# Reading a nanobody interface through its mutants

The target was a response regulator receiver protein from *Microvirga ossetica*, possibly a single domain of it.

Target sequence: MDKTLPHVLVVESAEAALDYLQEHGSDVAMIFADIRLAGSMDGVQLAKAACTLWPTIRIVLTSGAAVDALDDLPDYVTFMPKPWRGLDVLIEAEKAVHQPQLPVS

Starting nanobody (VHH): QVQLQESGGGLVQPGGSLRLSCSASGSGFRILGFGWYRQALGKQRELVANIPSSGNTNYIDSVKGRFTISRDNAKNMVYLQMNSLKPEDTAVYFCNAVVIIYGGRPYVDEYWGQGTQVTVSS

Modelled complex:
Amino acid sequence: MDKTLPHVLVVESAEAALDYLQEHGSDVAMIFADIRLAGSMDGVQLAKAACTLWPTIRIVLTSGAAVDALDDLPDYVTFMPKPWRGLDVLIEAEKAVHQPQLPVS
Amino acid sequence: QVQLQESGGGLVQPGGSLRLSCSASGSGFRILGFGWYRQALGKQRELVANIPSSGNTNYIDSVKGRFTISRDNAKNMVYLQMNSLKPEDTAVYFCNAVVIIYGGRPYVDEYWGQGTQVTVSS
């Protein structure tokens, strides 16, 4: 899993992202993930783990599908519906660097 | 599937130390990280410290410099060394584990121990 922006983890697989976070979580300010990911685990499951174990990381989930699953999203997740622009992602990344999320119990 | 067992609580005088331990047992899971939480009488449960496999440990401000969380991955154990204890540290301390559960479509869940009482009084 390669970073494409400073301090942003762009996710293609929840399992790979969790492995990356286990090794490099202190280097990540923001997770950017589609709700629908390759493999067996989706972006919502990734968000649940990340919010507990790396509580300062800003979590942004995106989707192009109908948003029926939004009712199940954790409160600490920012949702960015498709289509989005690169600038939209950069704005969230700037927030993550300058306004890290506080842990929520 | 996953069972957490805490130990090491007790009664201690102010300025004293305790070491809490928690073991995880069972099958069909992979631990992503551990945490210690506490709940004082009449208060909400609050995070004390957590520890993923790597990256930064996290502590609440009131325990920084006094408490140390550590883990032994080979034994599925997490520890909380509590030094310079104060009466306001009195609470039930709970072990928490964040895990991936296998056996079908994998999913993330959290498990909690039963809690161990820590009492700091003169």

Residues are numbered sequentially along each chain, not by an antibody scheme. The target site combined a helical stretch bearing Leu18, Asp19 and Gln22, a loop containing Ser40 and Met41, and a helix from Gln45 to Leu53, followed by Trp54. The nanobody's CDR1 and CDR2 loops met around target Gln22, while CDR3 lay along the loop and the latter helix.

All structures and effects described here came from computer prediction, not experiment. Every mutation was in the nanobody, and each mutant was compared with the baseline, the best design up to that point.

## 1. Positions 52 and 105

Asparagine in place of both Pro52 (CDR2) and Arg105 (CDR3) ranked far lower. Pro52 had packed against target Trp54, while Arg105 had only grazed target Ser40. The mutant had no reliable pose, so lost nonpolar packing was only one possible cause.

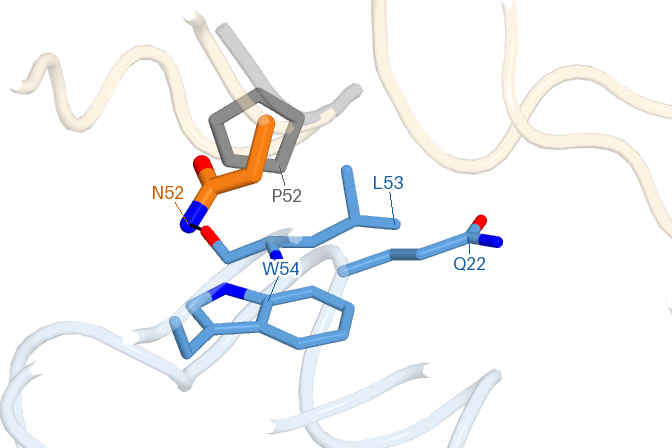
Asparagine in place of Pro52 near target Gln22, Leu53 and Trp54, with the old side chain gray, the new one orange and target residues blue. Each close-up shows one of several predicted models, with close polar atoms joined by dashes; the text counts only contacts that most of the models share.

## 2. Positions 98, 107 and 108

Tyrosine in place of Val98, with leucine in place of Tyr107 and Val108, came out far behind in the prediction. Both CDR3 valines had rested on the target helix around Ala49, whereas Tyr107 had just brushed target Gln45. No dependable complex emerged, perhaps because larger side chains crowded the helix.

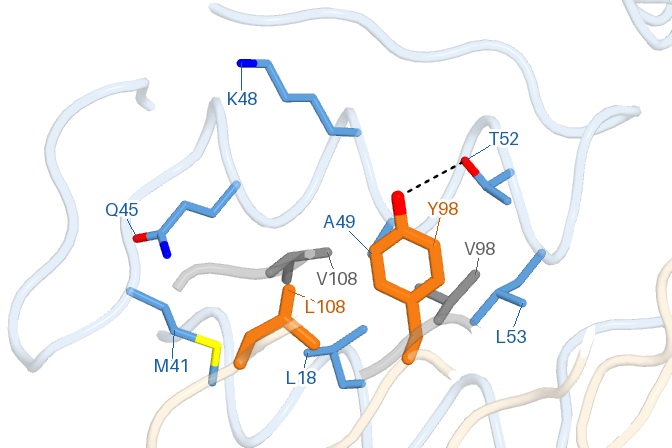
Tyrosine at 98 and leucine at 108, with target Met41, Gln45, Ala49, Thr52 and Leu53.

## 3. Position 34

Glycine in place of Phe34 was predicted to bind much worse. This CDR1 residue had hardly reached target Leu53, so contacts did not explain why the pose became uncertain. The ring may have supported the nanobody's own loops.

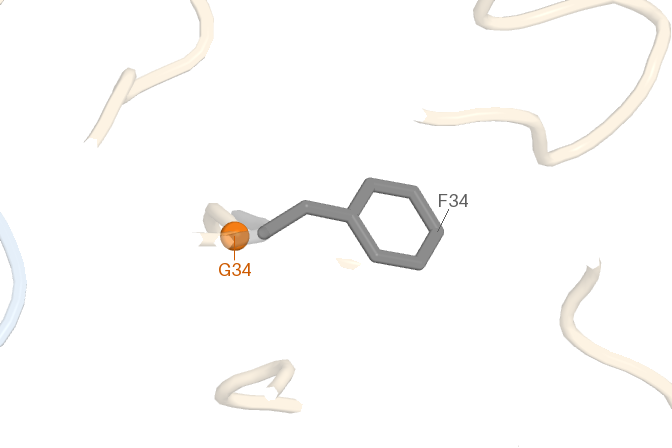
Glycine in place of Phe34, with no target residue close enough to draw.

## 4. Position 108

With alanine in place of Val108, the mutant ranked far lower. Valine had packed against target Met41, Gln45 and Ala49, and its backbone had hydrogen-bonded to Gln45. No convincing pose remained, suggesting that a lone methyl group filled this spot too poorly.

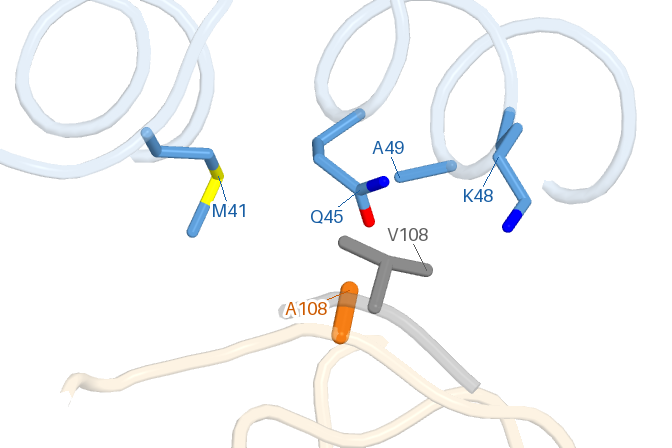
Alanine in place of Val108, overlaid on the baseline pose beside target Met41, Gln45, Lys48 and Ala49.

## 5. Position 98

Serine in place of Val98 ranked about level, and the baseline stood. Valine had covered target Ala49, Thr52 and Leu53; serine kept only Leu53. The nanobody's Glu110 now packed on target Thr52, possibly compensating.

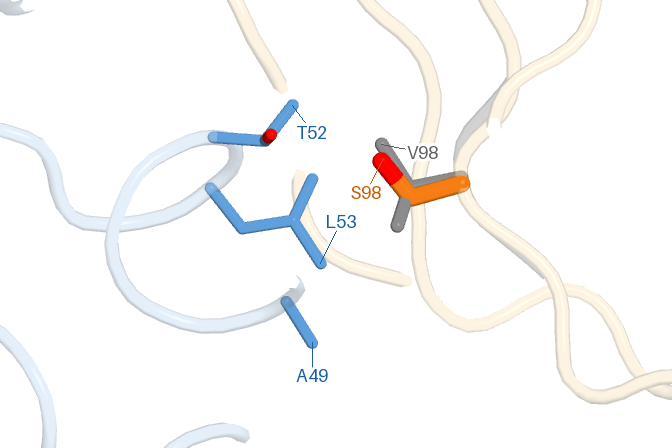
Serine in place of Val98, with target Ala49, Thr52 and Leu53.

## 6. Positions 56, 96 and 110

Lysine in place of Asn56, with glutamine in place of Asn96 and Glu110, came out ahead in the prediction and became the baseline. In CDR2, packing on target Ser26 faded to a glancing contact, while CDR3 positions 96 and 110 still only skimmed target Thr52. The nanobody's Val108 gained packing on target Lys48. A more positive charge may have suited the target's nearby Asp19 and Glu23, but no single mutation could be credited.

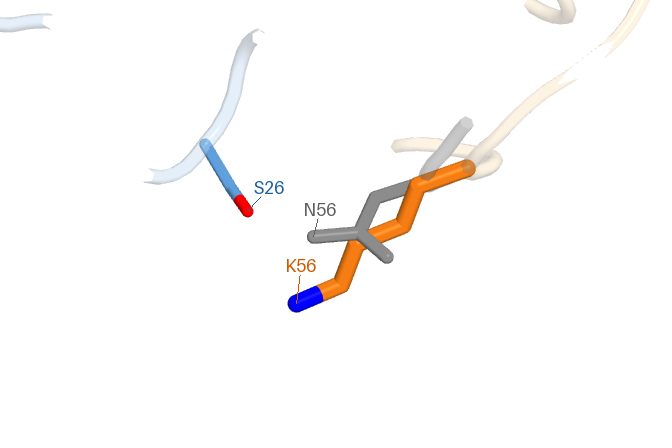
Lysine in place of Asn56 near target Ser26, with the old binder overlaid on the new pose.

## 7. Positions 50, 54 and 108

Phenylalanine in place of Asn50, leucine in place of Ser54 and isoleucine in place of Val108 together ranked far lower. In CDR2, Asn50 had hydrogen-bonded to the backbone of target Leu53, and the Ser54 backbone to target Gln22. Val108 had lain against the target helix. Added hydrophobic bulk may have disturbed any of these, but the pose was too uncertain to tell.

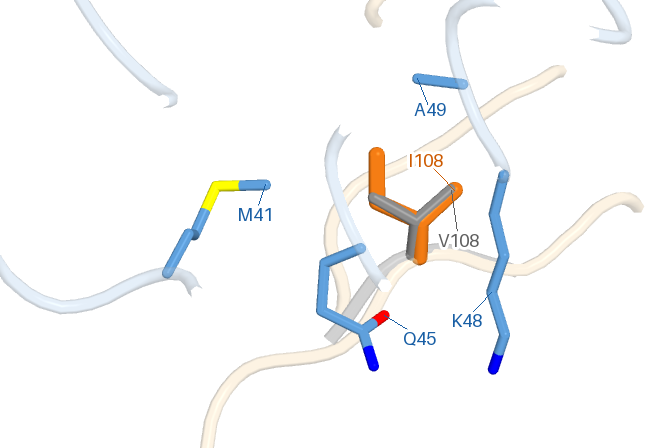
Isoleucine in place of Val108, overlaid on the baseline pose beside target Met41, Gln45, Lys48 and Ala49.

## 8. Position 109

Glutamate in place of Asp109 left the ranking essentially unchanged and was not kept. Neither acid contacted the target consistently from this CDR3 position, although neighbouring Gln110 gained a hydrogen bond to target Thr52.

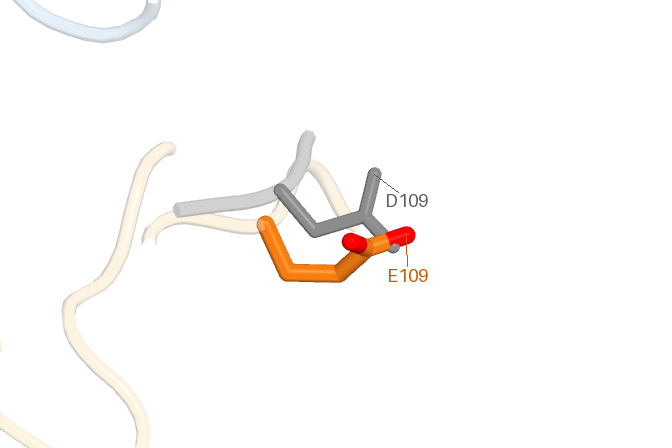
Glutamate in place of Asp109, with no target residue within drawing range.

## 9. Positions 32 and 55

Asparagine in place of Leu32 (CDR1) and glutamine in place of Gly55 (CDR2) gave much worse predicted binding. Leu32 had packed on target Leu18 and made a backbone hydrogen bond to target Gln22, which Gly55 had only grazed. The mutant could not be placed reliably; losing either leucine's hydrophobicity or glycine's flexibility might have been responsible.

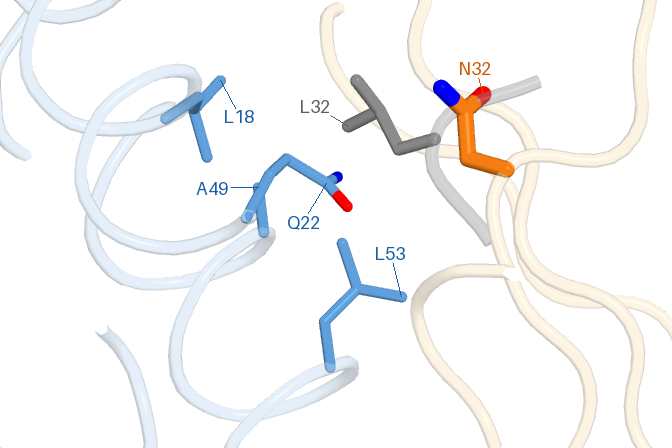
Asparagine in place of Leu32, with target Leu18, Gln22, Ala49 and Leu53.

## 10. Position 106

Glutamine in place of Pro106 ranked higher and was carried forward. This CDR3 position kept its packing on target Ser40 and added a backbone-to-backbone hydrogen bond with it. Proline lacks a backbone NH, so replacing it plausibly allowed that pairing. The nanobody's Val108 also gained packing on target Met41, although its Ser53 lost a hydrogen bond to target Gln22 and its Val98 left target Ala49.

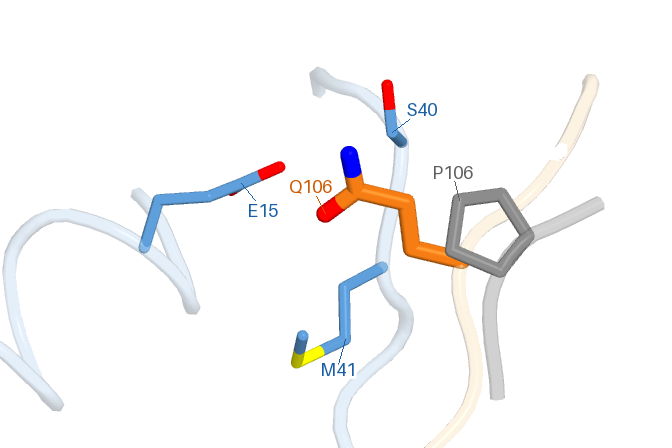
Glutamine in place of Pro106, with target Glu15, Ser40 and Met41.

## 11. Positions 54 and 108

Arginine in place of Ser54 and leucine in place of Val108 came out far behind in the prediction. Arg54 formed a salt bridge with target Glu23, and Leu108 reached target Leu18 but lost the hydrogen bond to target Gln45. The nanobody also lost Arg30's salt bridge with target Asp19, Ile100's packing on target Met41 and Gln106's backbone bond with target Ser40. The new contacts apparently did not repay these losses.

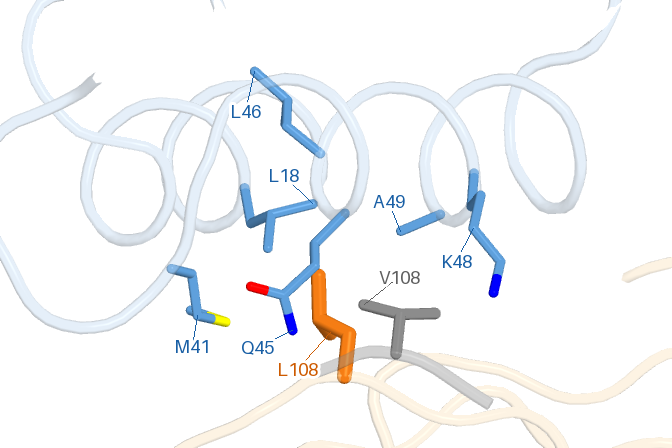
Leucine in place of Val108, with target Leu18, Met41, Gln45, Lys48 and Ala49.

## 12. Positions 53, 54 and 110

Tyrosine in place of Ser53, asparagine in place of Ser54 and histidine in place of Gln110 ranked about even, leaving the baseline unchanged. Both CDR2 positions still bonded to target Gln22 through their backbones, which may explain the tolerance. His110 preserved a hydrogen bond to target Thr52 and added packing there and on target Lys48.

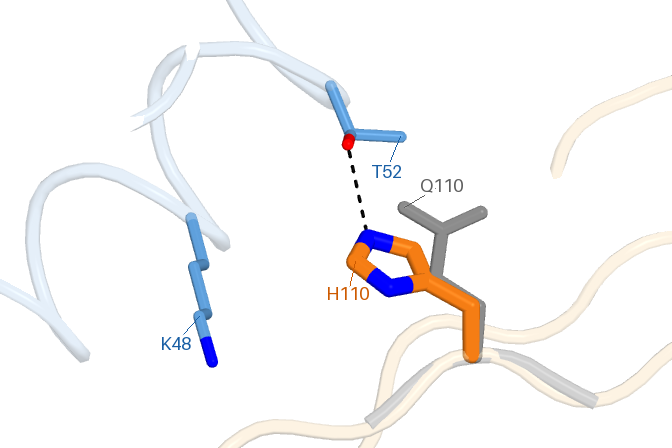
Histidine in place of Gln110, with target Lys48 and Thr52.

## 13. Position 58

Glycine in place of Asn58 was predicted to bind worse. This CDR2 residue had scarcely met target Leu53, yet the mutant lost contacts with target Leu18, Asp19 and Ser40. The nanobody's Leu47 and Tyr59 instead engaged the target's C-terminal tail, suggesting a shifted pose.

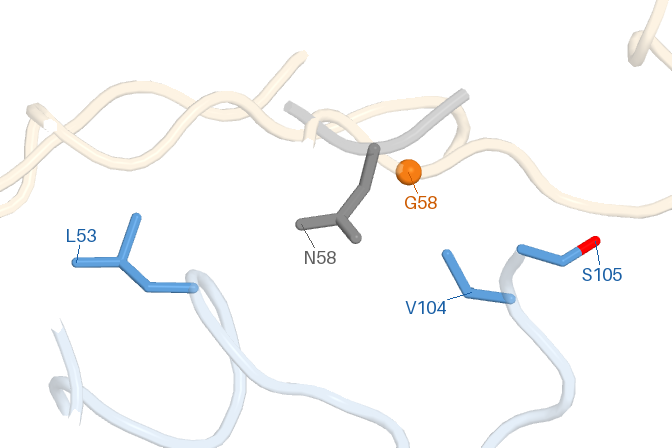
Glycine in place of Asn58, with target Leu53, Val104 and Ser105.

## 14. Positions 30, 107 and 108

A mutant with tryptophan in place of Arg30, leucine in place of Tyr107 and threonine in place of Val108 ranked far lower. It removed the CDR1 charge that had paired with target Asp19, replaced a ring lying on target Gln45 and put a hydroxyl where valine had packed. With no trustworthy pose, these effects could not be separated.

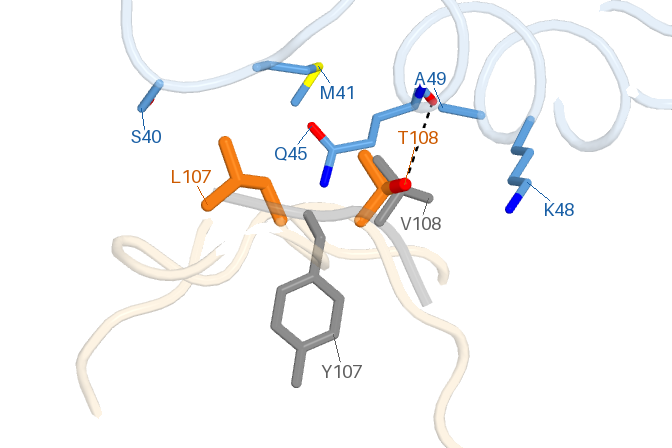
Threonine at 108 and leucine at 107, with target Ser40, Met41, Gln45, Lys48 and Ala49.

## 15. Positions 52 and 106

Phenylalanine in place of Pro52 and arginine in place of Gln106 fell far behind in the prediction. Phe52 packed on target Leu53 and Trp54, while Arg106 kept the backbone bond with target Ser40 and added a salt bridge with target Glu15. However, the nanobody's Leu32 lost its hydrogen bond to target Gln22, and its Asn50 lost one to target Thr52. These mixed changes did not readily explain so large a drop.

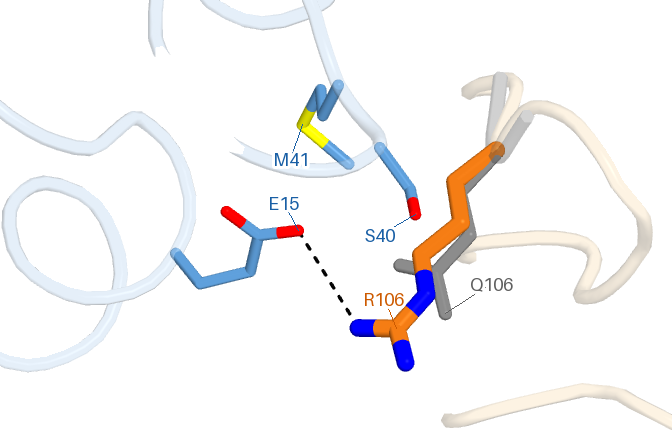
Arginine in place of Gln106, with target Glu15, Ser40 and Met41.

## 16. Position 32

Phenylalanine in place of Leu32 ranked far lower. Leucine's contacts with target Leu18 and Gln22 gave way to an unresolved pose. Since both side chains are hydrophobic, size or shape probably mattered here.

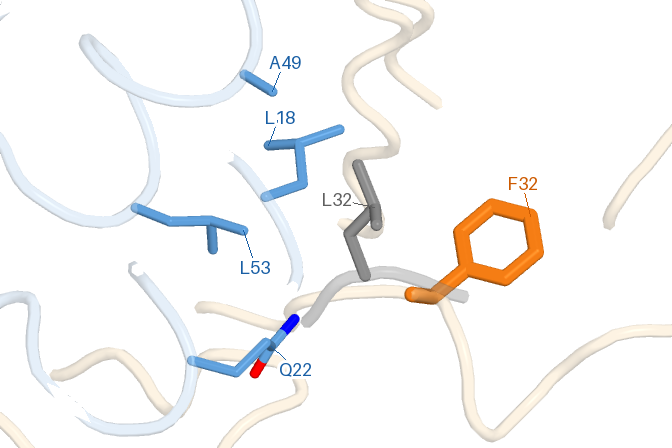
Phenylalanine in place of Leu32, overlaid on the baseline pose beside target Leu18, Gln22, Ala49 and Leu53.

## 17. Positions 52 and 106

Leucine in place of Pro52 and tyrosine in place of Gln106 were together predicted to bind better, and both were kept. Leu52 packed on target Gln22 and Leu53 as well as Trp54. Tyr106 retained the backbone bond with target Ser40 and added packing on target Met41. The nanobody's Ser53 and Ser54 gained hydrogen bonds to target Gln22. Asn50 lost its bond to target Thr52, as in mutant 15, but this time Leu32 kept its own to target Gln22. Broader packing probably helped, though neither mutation was tested alone.

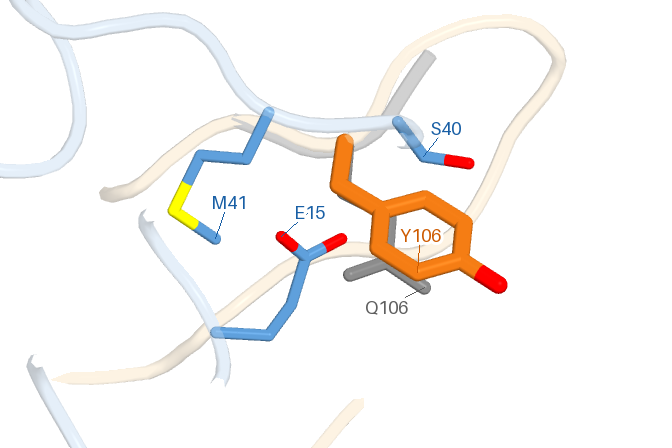
Tyrosine in place of Gln106, with target Glu15, Ser40 and Met41.

## What the target wants from a binder

Mutant 17 was the best overall, carrying Leu52, Lys56, Gln96, Tyr106 and Gln110. It ranked far above the starting nanobody, with moderate confidence in its predicted interface.

Final sequence: QVQLQESGGGLVQPGGSLRLSCSASGSGFRILGFGWYRQALGKQRELVANILSSGKTNYIDSVKGRFTISRDNAKNMVYLQMNSLKPEDTAVYFCQAVVIIYGGRYYVDQYWGQGTQVTVSS

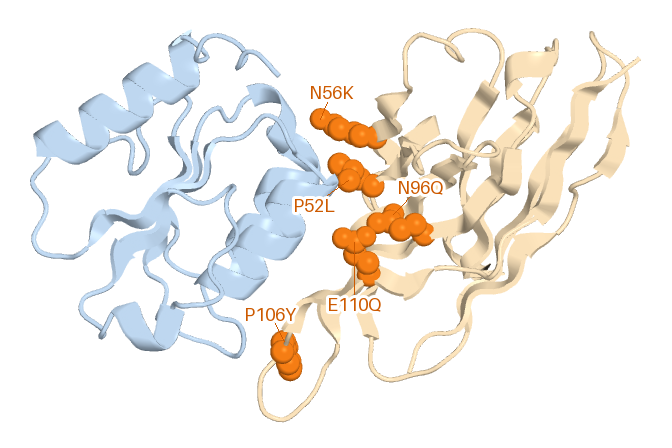
The final complex, with the target pale blue, the nanobody pale orange and side chains that differ from the start as orange spheres.

The predictions favored closely fitted aliphatic side chains at the centre: nanobody Leu32 against target Leu18 and Leu53, and nanobody Val108 against target Met41, Gln45, Lys48 and Ala49. Every mutant altering either ranked far lower, though only Phe32 and Ala108 were tested alone.

At nanobody position 106, they favored a non-proline residue able to pair backbones with target Ser40, with tyrosine alongside Leu52 the best combination tried. The final design also held target Gln22 through hydrogen bonds from CDR1 and CDR2, and target Asp19 through nanobody Arg30. Positions 53, 54, 98, 109 and 110 tolerated some substitutions.

The predictions argued against glycine at nanobody positions 34 and 58, despite their slight contact with the target, and against trading established contacts for a new salt bridge.